# Substitutions in a minibinder against a DUF493 domain-containing protein

Target, a DUF493 domain-containing protein from a Deltaproteobacteria bacterium: MIDEGVRGFPCFYTFKVFGRRDDAFCERVRAVVAARAGAVALDSVRVRTSEHGKYLCISILTHLHSRDQMELIYGDLRAEQDVLLCL

Starting minibinder, 90 residues: MEEIKFKGRRRYRRAKREGFERFDEAMDEDGDDDDKIIEAFIEFIEALRRMFRMLEGVISQIKKLREEFDDDDFREFLRFIIEVIKEEAE

Structure prediction before any mutation:
């Protein structure tokens, strides 16, 4: 949950993206973010798997320059077929 | 770069606290400037409204998922979300 009323830009921001386990899911999420934010270093990406391995959470640290950029990235992430939830 | 891992959680707490701080500051000022107090109160209410809009967005996403998942899958997914959120709160 994000309080947009006090966030100053530019800033570093972490997107958390949930989906079903899939070998290519992390790269698809990273590519979606990178399309708007530019290069996303590999060490800026963290992957967490659910207890039984069915689900993933991809955490992507991103350098954002405006609220508009942040909102566009959320929109793109939510439009991805494999994405179940974005926080 | 280490700071970066925790910005989401800290920003949420910080933003919430800053709304309350501005209201407190207006109440502590030595003037009887009603316009300043009213403006600070309105800003506080607007911050609350923004928080509620964000919560509704998450709830809406979860409700859509419930329609797409069977009950066992839905419960497992919710548990996973909660576990991730709890780890961020440390």
């Amino acid at each position: 949950m994000i309080d947009e009323g006090v966030r100053g830009f530019p800033c570093f921001y972490t997107f958390k993206v949930f989906g079903r386990r899939d070998d290519a899911f992390c790269e698809r999420v990273r590519a979606v973010v990178a399309a708007r934010a530019g290069a996303v270093a590999l060490d800026s990406v963290r992957v967490r798997t659910s207890e039984h391995g069915k689900y993933l959470c991809i955490s992507i640290l991103t350098h954002l320059h405006s609220r508009d950029q942040m909102e566009l990235i959320y929109g793109d992430l939510r439009a991805e077929q494999d994405v179940l939830l974005c926080l | 770069m280490e700071e970066i891992k925790f910005k989401g959680r800290r920003r949420y707490r910080r933003a919430k606290r800053e709304g309350f701080e501005r209201f407190d500051e207006a109440m502590d000022e030595d003037g009887d400037d009603d316009d300043k107090i009213i403006e600070a109160f309105i800003e506080f209410i607007e911050a609350l409204r923004r928080m509620f809009r964000m919560l509704e967005g998450v709830i809406s996403q979860i409700k859509k998922l419930r329609e797409e998942f069977d009950d066992d899958d839905f419960r497992e997914f919710l548990r996973f979300i909660i576990e991730v959120i709890k780890e961020e709160a440390e």

The site on the target comprised strand residues, including K16, F18, R48, Y55 and L84 through L87, along with neighboring loops and helical residues such as R67, Y74 and R78. All structures and outcomes described here were computed, not measured in experiments.

Each candidate was built on and compared with the template, the best design up to that point. The first template was the starting design, which could not be placed reliably on the target. Residues belong to the binder unless labeled as the target's.

## The loop at 50–51 and helix 4

R50K with F77H decreased predicted affinity. Neither this candidate nor the template had a dependable binding mode, so contacts could not explain the difference. Both substitutions were discarded.

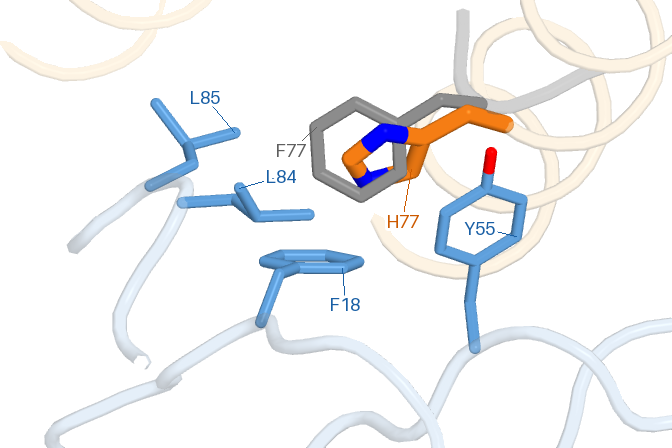
F77H near target F18, Y55, L84 and L85, with the old side chain in gray, the new one in orange and target residues in blue. The close-ups each come from a single predicted structure, whose polar contacts are dashed; the text goes by what most predictions agree on, which may be fewer bonds.

R50E with E87Q left predicted affinity about the same. In the candidate's model, E50 formed a salt bridge with target R7, and Q87 in helix 4 hydrogen-bonded to target R48. These chemically reasonable pairings brought no net benefit, and the template was retained.

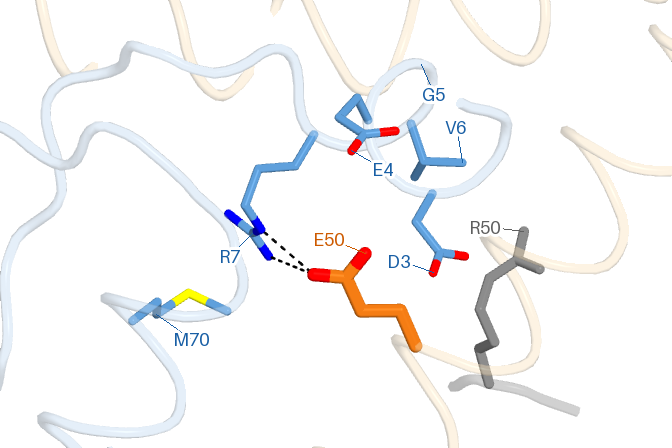
R50E beside target residues D3 through R7 and M70.

M51D with I81M was expected to give a much stronger binder, and this candidate became the template. M81 in helix 4 lay against target F18 and L85, a hydrophobic surface suited to methionine, while D51 in the loop had no consistent partner. Without a reliable earlier model to compare, the gain could not be assigned to either substitution.

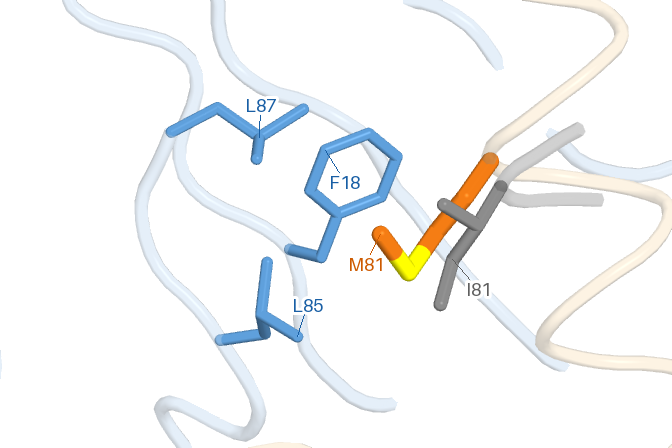
I81M with target F18, L85 and L87.

## Helix 3 and the end of helix 4

The predicted effect of L65E with E87Y was negative. In helix 3, L65 had covered target L84 and L85, whereas E65 only grazed target L84. Y87 still lay against target R48 but could not keep the glutamate's salt bridge. E76 traded its salt bridge with target K54 for a hydrogen bond to target S50, and I62 and F69 lost packing. Both a charge beside leucines and the missing ion pairs were plausible costs, and the candidate was dropped.

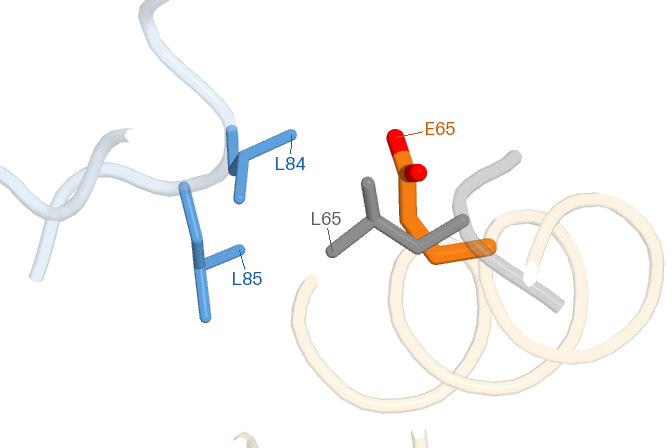
L65E next to target L84 and L85.

R49K with E88D was predicted to stabilize the complex, and both were carried forward. R49 in helix 2 had lacked a regular partner, but K49 hydrogen-bonded to target Y13 and Y74. At the end of helix 4, E88 had paired with target K16, and D88 kept that salt bridge while also engaging target R46 and R48. The shorter acid may have sat better within this basic cluster, although either substitution could have supplied the gain.

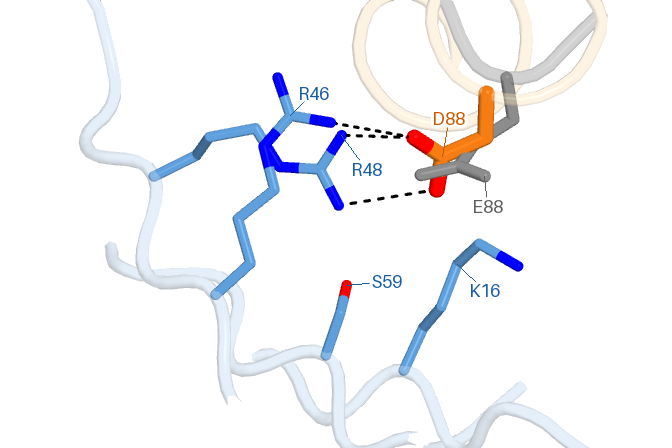
E88D among target K16, R46, R48 and S59.

## Positions around the interface margin

E2N with R50F had essentially no predicted effect. Position 2, near the binder's N terminus, stayed out of steady contact with the target. R50 had also been unengaged, and F50 merely brushed target L87, apparently burying too little of its ring to matter. Neither was kept.

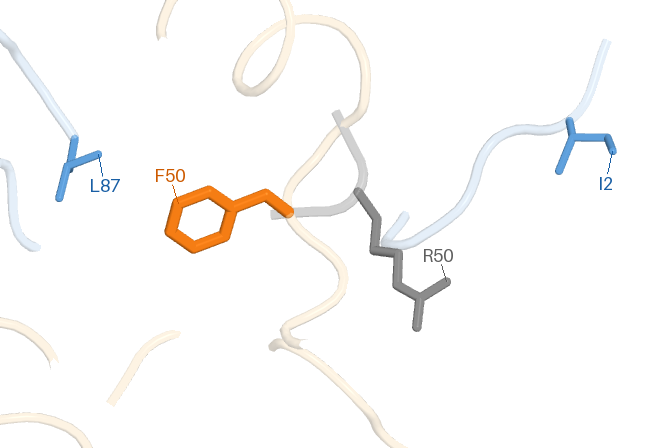
R50F with target I2 and L87.

Predicted affinity was also largely unchanged by I59R with M81I. Position 59 in helix 3 had no lasting target contact as either residue, and I81 packed against target F18 and L85 as M81 had. E56 gained a backbone hydrogen bond with target R78, while Q61 and I85 lost packing against target R78 and L87, respectively. These changes may have offset one another, and the template stayed in place.

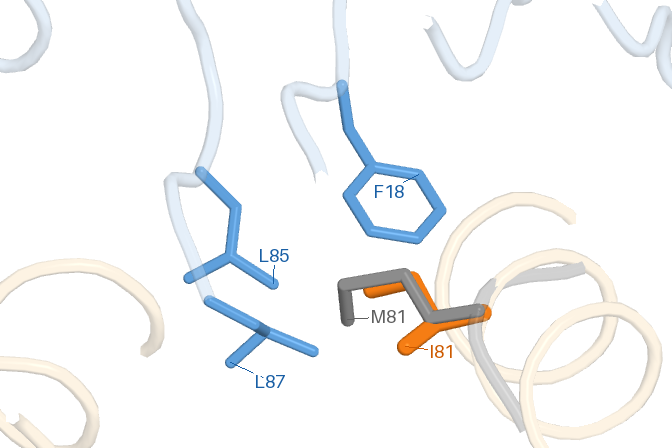
M81I beside target F18, L85 and L87.

G8Y with I62Y was expected to make a weaker binder and was not adopted. Position 8 in helix 1 engaged the target neither before nor after. In helix 3, I62 had rested on target L85, which Y62 hardly reached. The larger ring probably fitted this aliphatic contact poorly, though an indirect effect of Y8 could not be excluded.

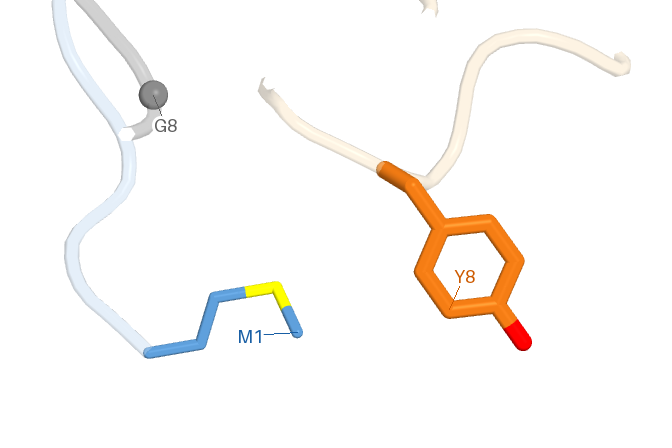
G8Y and target M1, with the old binder superimposed on the new pose.

## The start of helix 3 and the middle of helix 4

M54I with R75K increased predicted affinity, yielding a new template. I54, at the start of helix 3, preserved the methionine's packing against target M70 and Y74, and position 75 in helix 4 remained without a steady partner. The new contact was a hydrogen bond from Q61 to target R78. A subtle repositioning of helix 3 was possible, but the substituted residues' own contacts did not explain the gain.

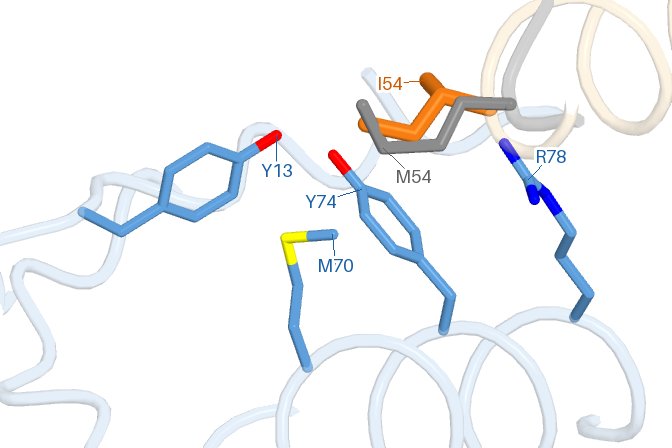
M54I with target Y13, M70, Y74 and R78.

I54Y with F77K was predicted to destabilize the complex severely and was rejected. F77 had spanned target F18, Y55, L84 and L85, but K77 retained only target Y55 and L84. Y54 kept target Y74 and lost target M70. The binder shifted, bringing R53 near the like-charged target R67 and breaking the hydrogen bonds from K49 to target Y13 and from Q61 to target R78. Replacing an aromatic ring with a charge on this hydrophobic patch was a likely cause, possibly compounded by the bulk of Y54.

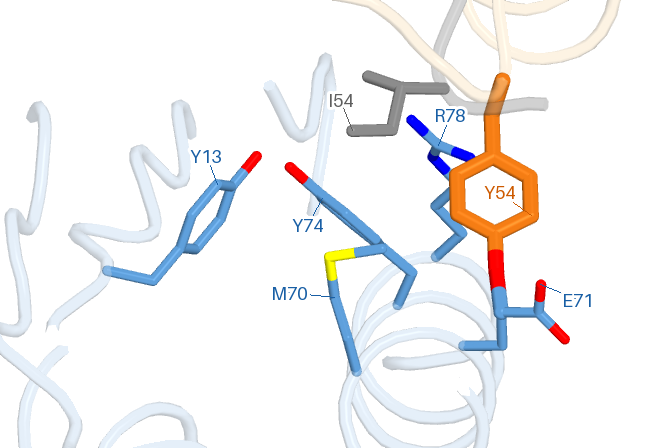
I54Y near target Y13, M70, E71, Y74 and R78.

## Charged positions around the hydrophobic patch

With E76Q and V84E, both in helix 4, predicted affinity decreased. Q76 still lay against target Y55 but gave up the salt bridge with target K54. E84 kept the valine's packing against target F18, R48 and C57 and paired with target K16, yet D88 lost its salt bridges with target R46 and R48. The added acid may have competed with D88 for the basic cluster. The template was unchanged.

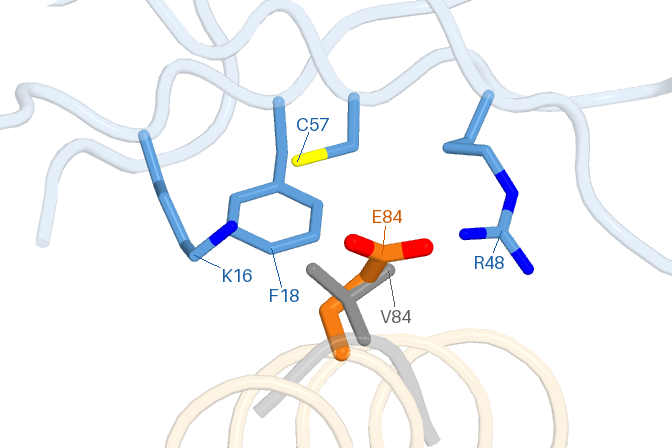
V84E among target K16, F18, R48 and C57.

K49H with D51E also had a negative predicted effect and was set aside. K49 had hydrogen-bonded to target Y13 and lain against target L87, and the shorter histidine maintained neither contact. D51, which in this template paired with target R67, gave way to a glutamate close to target E4, where repulsion would be expected. V58 and M81 picked up packing on target L87 as I45 lost it. Side-chain reach appeared to matter here, even where charge was conserved.

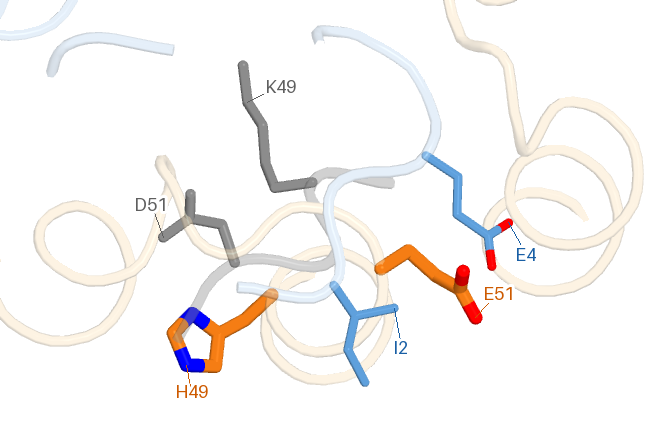
K49H and D51E with target I2 and E4, the old binder overlaid on the new pose.

## Helices 3 and 4 across the target strands

L65V with M81I was expected to produce a stronger binder, and both entered the template. V65 kept the leucine's contact with target L84 but not target L85, and I81 again covered target F18 and L85. I54 gained a backbone hydrogen bond with target R78 while losing target M70. Because M81I had been neutral alongside I59R, L65V was the likelier contributor, perhaps by letting helix 3 settle differently, but it was never tested alone.

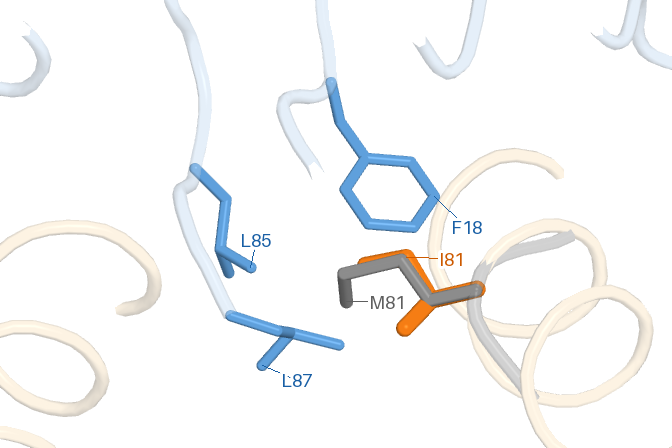
M81I against target F18, L85 and L87.

I81K with V84S sharply decreased predicted affinity and was discarded. I81 had packed against target F18 and L85, and V84 against target K16, F18, R48 and C57. With polar residues at both positions, the binder could no longer be placed reliably. This suggested that these neighboring turns of helix 4 together formed a hydrophobic anchor.

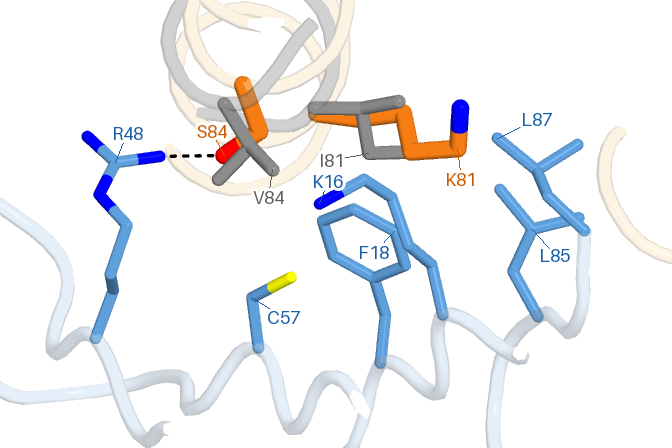
V84S and I81K with target K16, F18, R48, C57, L85 and L87.

G57Q with Q61L, both in helix 3, was expected to give a far weaker binder. Q57 hydrogen-bonded to target R78, which glycine had scarcely contacted. L61 kept the packing against target L84 and L85 but could not reproduce the glutamine's hydrogen bonds to target R78 and the backbone of target C86. The binder moved, with I45 and K49 leaving target L87 and K49 losing target Y13. Q61 may have held the helix in register, or the larger residue at 57 may have displaced it. Neither substitution was retained.

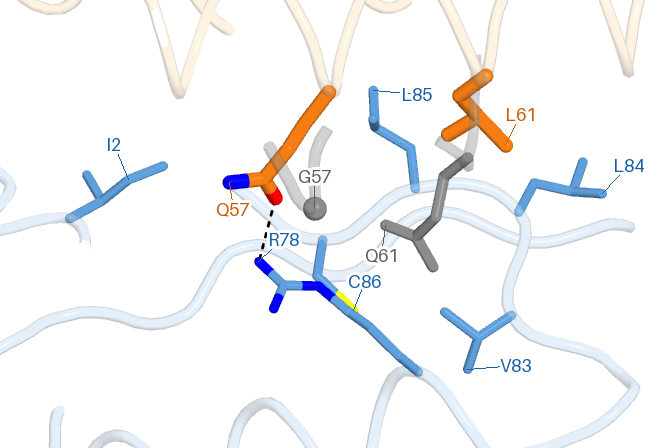
Q61L and G57Q near target R78 and V83 through C86.

I54V with F77A was predicted to destabilize the complex and was not carried forward. V54 preserved both the packing against target Y74 and the backbone hydrogen bond with target R78. A77, however, reached only target Y55, leaving the phenylalanine's contacts with target F18, L84 and L85 unfilled. I62 also lost target L85, which V58 picked up, and V84 lost target K16. The missing ring was the more evident explanation, consistent with the earlier F77K candidate.

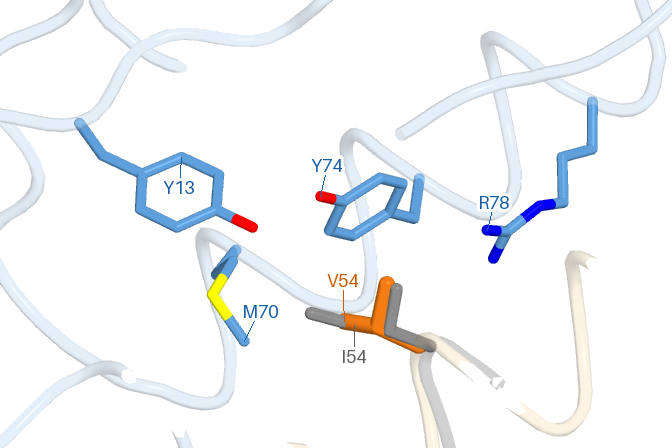
I54V with target Y13, M70, Y74 and R78.

## The resulting interface and what the target favored

The best design overall came from the L65V and M81I candidate. It differed from the start by R49K, M51D, M54I, L65V, R75K and E88D, with position 81 back at isoleucine. It had a confidently modelled interface and was expected to be a much stronger binder than the starting design.

Its sequence was: MEEIKFKGRRRYRRAKREGFERFDEAMDEDGDDDDKIIEAFIEFIEALKRDFRILEGVISQIKKVREEFDDDDFKEFLRFIIEVIKEDAE

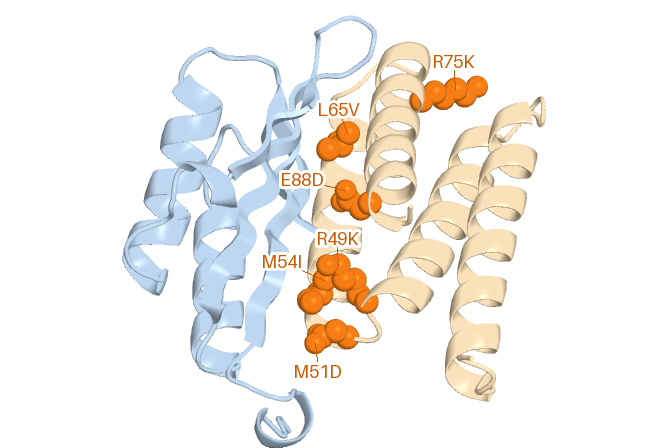
The whole complex, with the target in pale blue, the binder in pale orange and side chains that differ from the start as orange spheres.

The predictions favored a hydrophobic core over target F18, Y55, C57, L84 and L85. Helix 4 supplied aromatic F77 and F80, isoleucine or methionine at 81, and V84, with support from I62, V65 and F69. I45 and I85 covered target L87, and I54 lay against target Y74. Of these, positions 45, 69, 80 and 85 were never varied, so their roles rested on modelled contacts alone.

Around the core, the models favored acids facing the target's basic residues: D88 at target K16, R46 and R48, E87 at target R48, D73 and E76 at target K54, and D51 at target R7 and R67. R53 paired with target E71. K49 provided the reach to hydrogen-bond to target Y13, and Q61 linked target R78 with the backbone of target C86.

Since substitutions came in pairs, the cautions were inferences. The predictions argued against charged or small polar residues in the core, a small residue at 77, tyrosine at 54 or 62, and removing the acids at 76 or 87 from an established interface. They also favored preserving K49 with D51 and G57 with Q61, because a new polar contact did not make up for disturbing the existing network.